Side-chain swaps in a minibinder for neuronal calcium sensor 1

The target is neuronal calcium sensor 1, with this sequence: MGKSNSKLKPEVVEELTRKTYFTEKEVQQWYKGFIKDCPSGQLDSAGFQKIYKQFFPFGDPTKFATFVFNVFDENKDGRIEFSEFIQALSVTSRGTLDEKLRWAFKLYDLDNDGYITRDEMLNIVDAIYQMVGNTVELPEEENTPEKRVDRIFAMMDKPPDLRSELRAWSDLGD

The starting minibinder had this sequence: MEELKKRIEELEEKLFSKPDPSFRQILKYLIVKIVFDFFYFFKDEGGKRIIKFLLEKFREILSQ

Predicted complex (target, then binder):
């Protein structure tokens, strides 16, 4: 039922191909995939978290999924629509280095000032560690979020500006 | 980390070549990509282990 209605209107396809790095064919392909799992065309935070919990039954991906959801939900209405999803996919997969950096900062830097505090870094590392749980054996010097963050900041002690190092990474990563 | 970057690029190519990839497959790719981009800068052993775990866990994207 309903596969005949799995195509976007031409004007929407044109708009999305202008806003993303995808072709019209790719936009329709992504839309088909989105509607299969989200027939309403919208996905709320609880639904997003439920999908992530299915991926990680022995961990707790709730915190990580919330961070990702909040970056997708640009208009802050508590729902991800296809247009928000496809634009995020475009940036993360095919974006310029500047676009990828800005998207990554949305995950790390809640006040969007270009600096990642220890607490912000700790929150992200904690979210990742909760998601993978005990299924990954980590080195003793990195086996808690606090140890990892302390290690990261110790490595950066002499250049204290994490944004400067992330920009250098961005230039090297394509 | 460079070998892991190549594995992620191969996963990306397979996913983008599918005629109608599922939303769940796309989300698996995004998890790997976001975690990789986060740890790429630090190039430490813990980050590599996490990324390798994610790539193995989501191997079925590669098999479909």
């Amino acid at each position: 039922m309903g596969k005949s209605n799995s195509k976007l209107k031409p004007e929407v396809v044109e708009e999305l191909t202008r806003k993303t790095y995808f072709t019209e064919k790719e936009v329709q392909q992504w839309y088909k995939g989105f509607i299969k799992d989200c027939p309403s065309g919208q996905l709320d935070s609880a639904g997003f978290q439920k999908i992530y919990k299915q991926f990680f039954p022995f961990g707790d991906p709730t915190k990580f999924a919330t961070f990702v959801f909040n970056v997708f939900d640009e208009n802050k209405d508590g729902r991800i629509e296809f247009s928000e999803f496809i634009q995020a996919l475009s940036v993360t997969s095919r974006g310029t280095l500047d676009e990828k950096l800005r998207w990554a900062f949305k995950l790390y830097d809640l006040d969007n000032d270009g600096y990642i505090t220890r607490d912000e870094m700790l929150n992200i590392v904690d979210a990742i560690y909760q998601m993978v749980g005990n299924t990954v054996e980590l080195p003793e010097e990195e086996n808690t979020p606090e140890k990892r963050v302390d290690r990261i900041f110790a490595m950066m002690d002499k250049p204290p500006d994490l944004r400067s190092e992330l920009r250098a990474w961005s230039d090297l990563g394509d | 980390m460079e070998e892991l970057k190549k594995r992620i690029e191969e996963l990306e190519e397979k996913l983008f070549s599918k005629p109608d990839p599922s939303f769940r497959q796309i989300l698996k790719y995004l998890i790997v990509k976001i975690v990789f981009d986060f740890f790429y800068f630090f190039k430490d052993e813990g980050g590599k282990r996490i990324i390798k775990f994610l790539l193995e866990k989501f191997r079925e994207i590669l098999s479909q």

All structures and binding outcomes here came from computer prediction, and none was measured.

The first mutant, F16P, was a poorer predicted binder than the starting design, which remained the template, the best design so far. In the binder's first helix, Phe16 had rested against the target's Trp30, Ser93 and Arg94, whereas proline only grazed Trp30. Proline offers less surface and lacks a backbone NH for helical hydrogen bonding, and either shortcoming could have mattered.

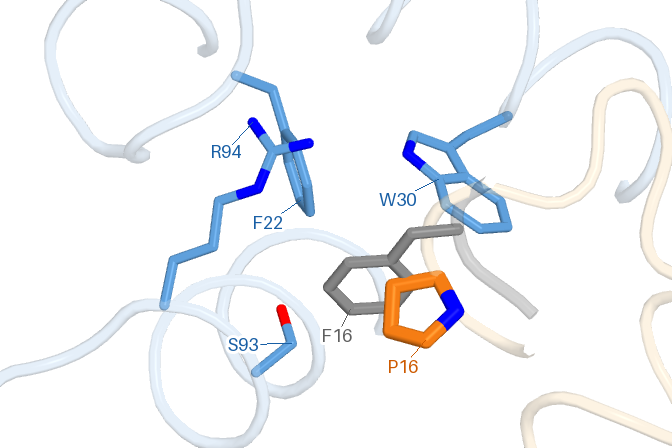
F16P beside target Phe22, Trp30, Ser93 and Arg94, with the old side chain gray, the new one orange and target residues blue. Only one of the repeated predictions is pictured each time, with dashes for its possible hydrogen bonds; the text counts only contacts that most of the models share.

Swapping R24W and V35Y together in the second helix gave a large predicted loss. Arg24 had hydrogen-bonded to target Gln54 and lain along Ile51 and Phe55, while Val35 met target Phe64. The mutant could not be placed reliably on the target. Either bulky ring may have crowded the interface.

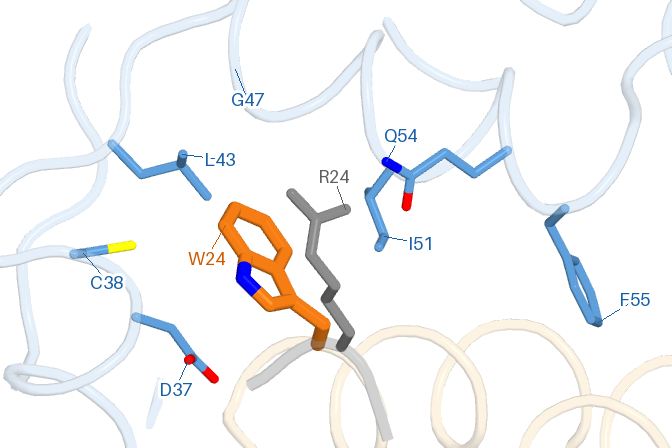
R24W with target Asp37, Ile51, Gln54, Phe55 and their neighbors.

G47R, in the third helix, left predicted binding essentially unchanged, and the template stayed. Glycine had skirted target Glu142 and Arg148, and arginine only brushed Arg148, suggesting that this position lay at the margin of the interface.

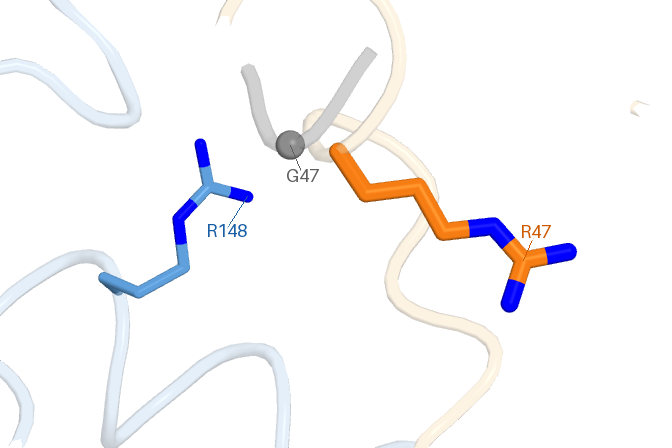
G47R near target Arg148.

With E12D and Y29Q, the design became a much poorer predicted binder. Glu12 in the first helix had hardly reached target Ser93, but Tyr29 in the second had covered Leu89 and Ser93. No trustworthy binding arrangement emerged. Removing the ring is a plausible cause, although aspartate is also less suited to helices than glutamate.

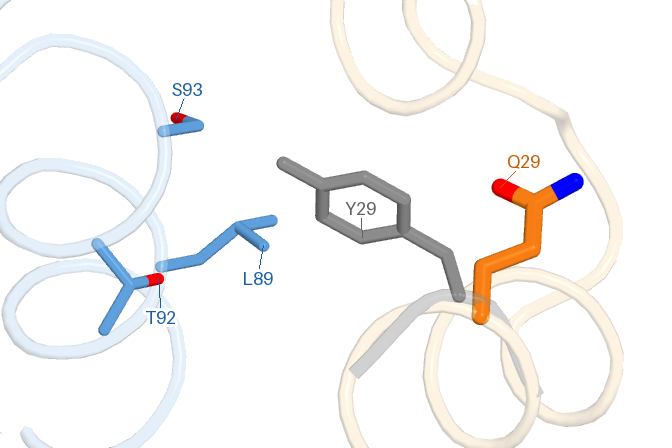
Y29Q beside target Leu89, Thr92 and Ser93.

The pair I34T and F42P brought a large predicted loss. From the second helix, Ile34 had contacted target Phe64, Val68 and Trp103, and Phe42 had met Ile152. The mutant's position on the target was uncertain. Both swaps removed hydrophobic surface, and proline may also have distorted the helix.

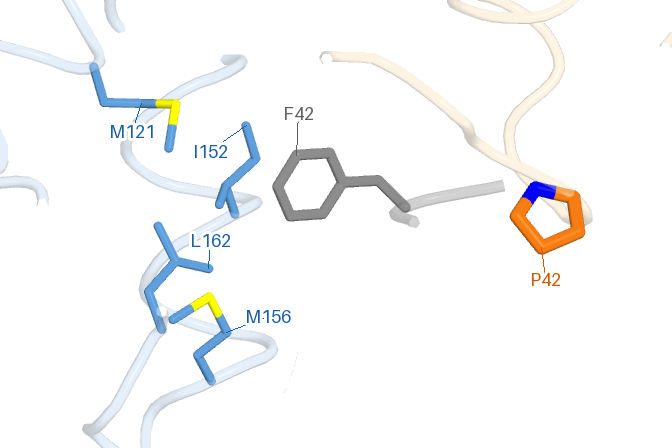
F42P, laid onto the earlier design's pose, with target Met121, Ile152, Met156 and Leu162.

K18L produced a much better predicted binder and became the template. This residue, in the loop after the first helix, only grazed target Gln29 as either lysine or leucine, so its own contacts do not explain the gain. Elsewhere, binder Asp20 formed a salt bridge with target Lys32, and binder Phe42 reached target Ile116. The swap may have worked indirectly by altering the loop.

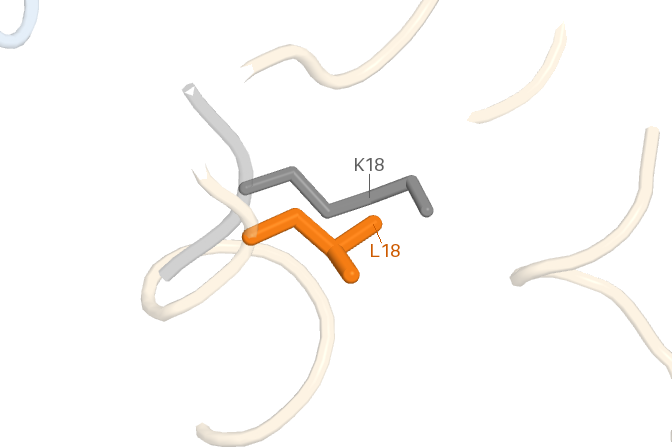
K18L, with no target residue close enough to be drawn.

F42N alone caused a large predicted loss. In the new template, Phe42 sat among the target's Ile116, Met121, Ile152, Met156 and Leu162. Asparagine had only glancing contact with Arg148, Ile152 and Met155. A small polar amide probably could not replace a ring in such oily surroundings.

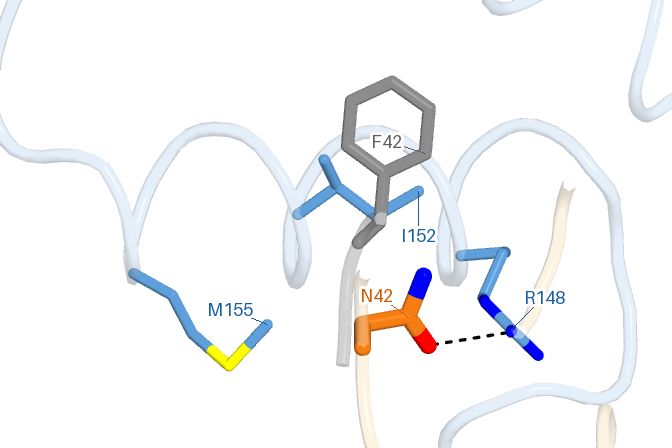
F42N with target Arg148, Ile152 and Met155, the old binder laid onto the new pose.

The mutant carrying F38Y and D44I was a far poorer predicted binder. At position 38 in the second helix, tyrosine kept the contacts with target Tyr108, Met121, Ile124 and Val125 and added a backbone hydrogen bond involving Tyr108, but lost Ile152. In the following loop, isoleucine gave up Asp44's salt bridge to target Arg148. Burying a hydroxyl or breaking that charge pair could each have been costly.

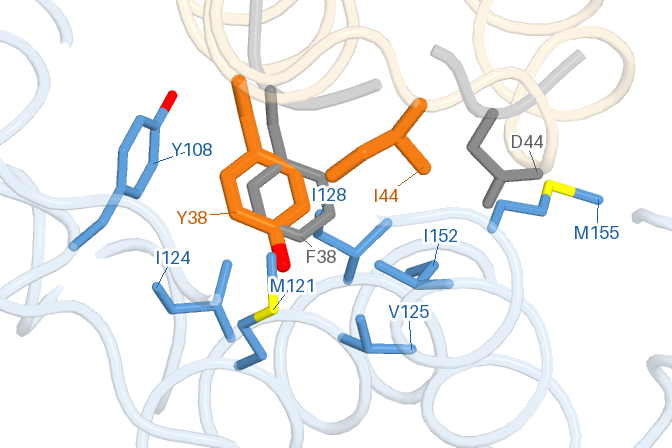
F38Y and D44I among target residues including Tyr108, Met121, Ile124, Val125 and Ile152.

K5E made no real difference to predicted binding and was not kept. Neither lysine nor glutamate at this first-helix position held a lasting contact with the target, which probably explains why reversing the charge mattered so little.

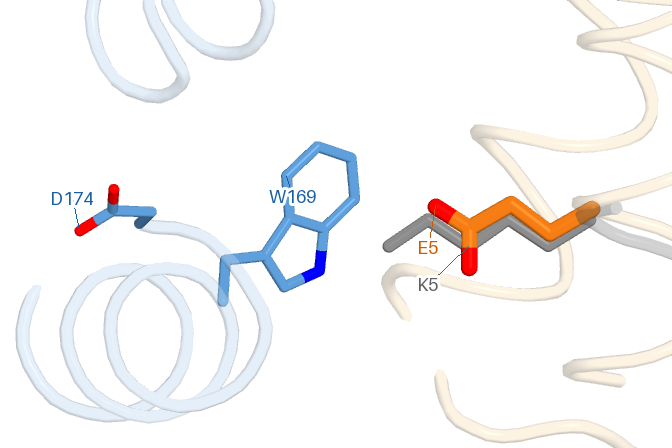
K5E with target Trp169 and Asp174.

Combining D37K and I50Y led to a large predicted loss. Lys37 in the second helix reached target Trp169, where aspartate had had no regular partner. Tyr50 in the third hydrogen-bonded to target Tyr129 and met Val136 and Leu138, but abandoned isoleucine's contact with Ile128. Binder Phe16 and Tyr29 also lost contacts, so the new interactions may have come at the price of a shifted fit.

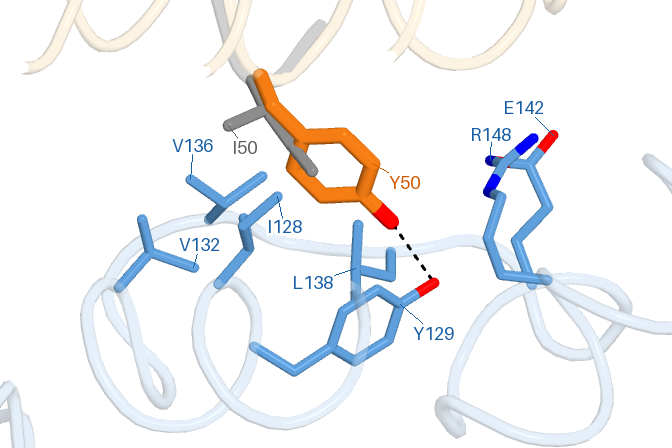
I50Y among target residues including Ile128, Tyr129, Val136 and Leu138.

For F41M, predicted binding held level, and the template was retained. Phe41 in the second helix had touched target Ala104, Leu166 and Trp169, while methionine touched Tyr108 and Trp169. A flexible hydrophobic chain apparently served as well as a ring here.

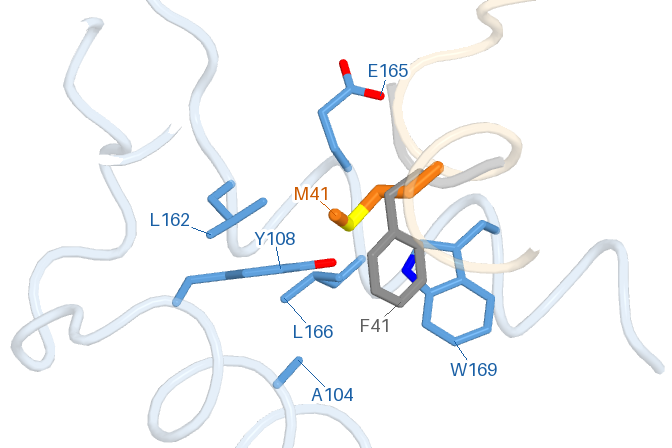
F41M with nearby target residues, including Ala104, Tyr108, Leu166 and Trp169.

Together, K33Q, R49K and L54Q made a poorer predicted binder. Gln33 in the second helix removed a positive charge near target Lys100. In the third helix, Lys49 traded arginine's contacts with target Leu138 and Pro139 for a hydrogen bond to the Glu137 backbone, and Gln54 largely lost leucine's hold on target Phe56. Lost nonpolar contact may have outweighed any relief of repulsion.

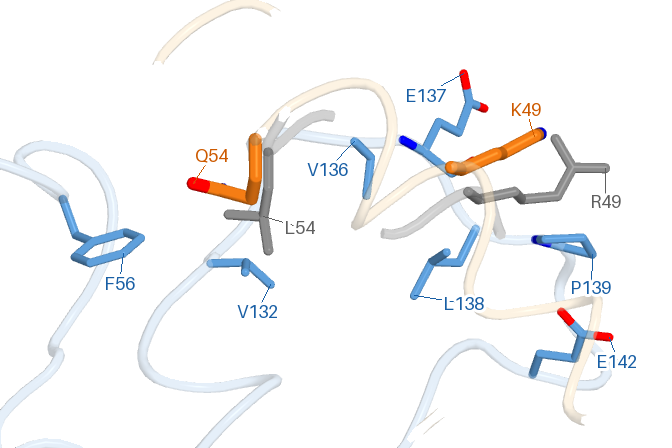
R49K and L54Q with target residues including Phe56, Glu137, Leu138 and Pro139.

E12R, L27I and V35I amounted to neither a predicted gain nor a loss, and were dropped. Arg12 loosened the contact with target Ser93. Ile27, in the second helix, stayed against target Phe48 and Phe55 while exchanging Ile51 for Tyr52, and Ile35 kept valine's partners, target Phe64 and Ile128. These hydrophobic sites seemed to accept similar aliphatic side chains.

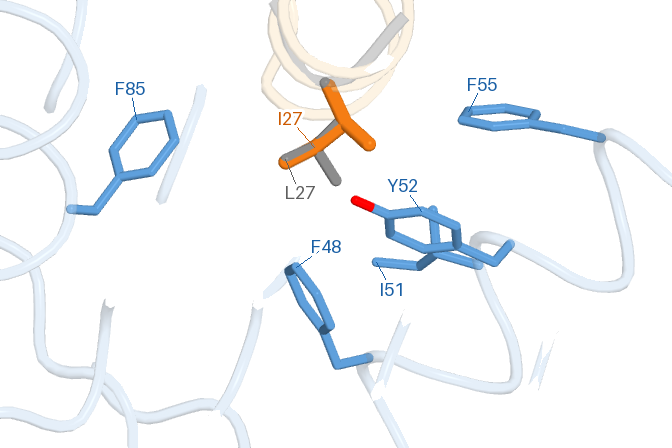
L27I with target Phe48, Ile51, Tyr52, Phe55 and Phe85.

D20N with L30Q gave a predicted gain, and this mutant became the template. Asn20 in the first loop gave up the salt bridge to target Lys32, while Gln30 in the second helix lay against target Leu89 as leucine had. Binder Phe41 picked up target Glu165, but the contacts offer no clear explanation, and neither swap can be credited alone.

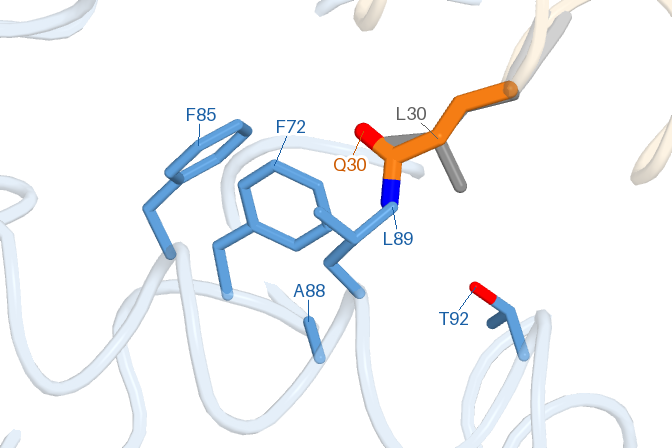
L30Q with target Phe72, Phe85, Ala88, Leu89 and Thr92.

The swaps E12K, K28F and K33Q yielded a better predicted binder and were all carried forward. Lys12 hydrogen-bonded to the backbone of target Ser93. Phe28 in the second helix extended lysine's contact with target Phe55 to Phe56, and Gln33 removed the like charge near target Lys100. Each change makes chemical sense, but K33Q had also appeared in a poorer mutant, and their separate contributions are unknown.

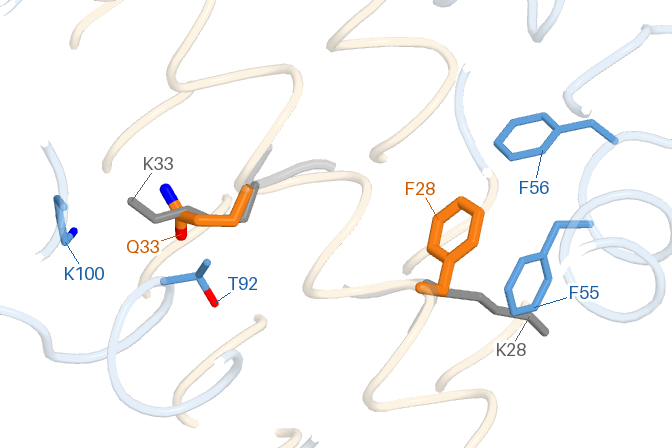
K28F and K33Q with target Phe55, Phe56, Thr92 and Lys100.

F16W and F53T left predicted binding about where it was, so the template stood. Trp16 kept phenylalanine's partners and added target Phe22. In the third helix, Thr53 retained target Val136 but lost Phe56, Val132 and Thr135. The swaps may have offset each other, or both may have mattered little.

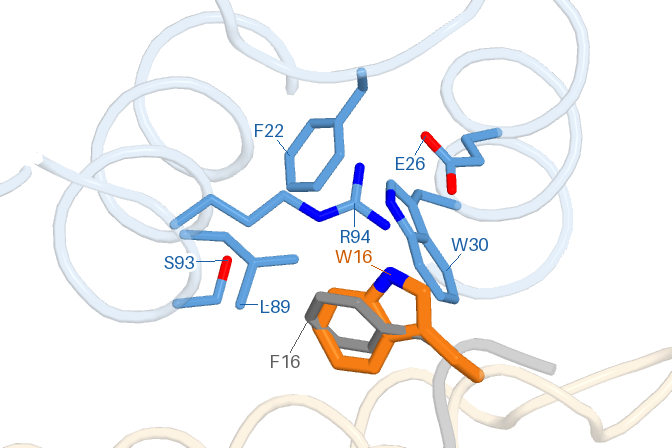
F16W with target residues including Phe22, Trp30, Ser93 and Arg94.

The best design overall carried E12K, K18L, D20N, K28F, L30Q and K33Q. It was a far better predicted binder than the start, with a confidently modelled interface, and had this sequence: MEELKKRIEELKEKLFSLPNPSFRQILFYQIVQIVFDFFYFFKDEGGKRIIKFLLEKFREILSQ

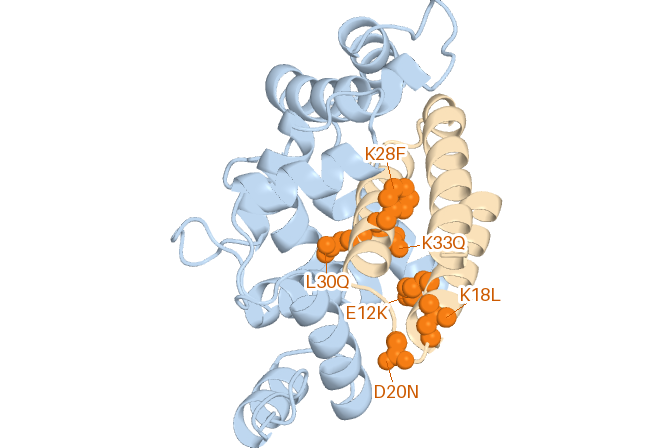
The final complex, with the target pale blue, the binder pale orange and side chains that differ from the start as orange spheres.

For this target, the predictions favor a largely hydrophobic second helix. Binder Phe23, Ile26, Leu27, Phe28 and Ile31 covered a surface that included target Ile51, Tyr52, Phe55, Phe56 and Phe85. Farther along, binder Ile34, Val35, Phe38 and Phe42 met the region around target Phe64, Trp103, Met121 and Ile152. Single swaps most clearly supported a large hydrophobic residue at 42, a ring over proline at 16, and leucine over lysine at 18. Positions 5 and 47 tolerated changes of charge, and 41 accepted methionine.

Among the binder's polar residues, the best model paired Asp44 with target Arg148, Arg24 with Gln54, Asn20 with Lys32 and Gln30 with Thr92, and kept position 33 neutral near target Lys100. The predictions argue against proline at helical contact sites and a small polar residue at 42. Less certainly, since those swaps came in groups, they discourage bulky rings at 24, 35 and 50, tyrosine at 38, polar replacements at 29, 34 and 54, and losing the charge at 44.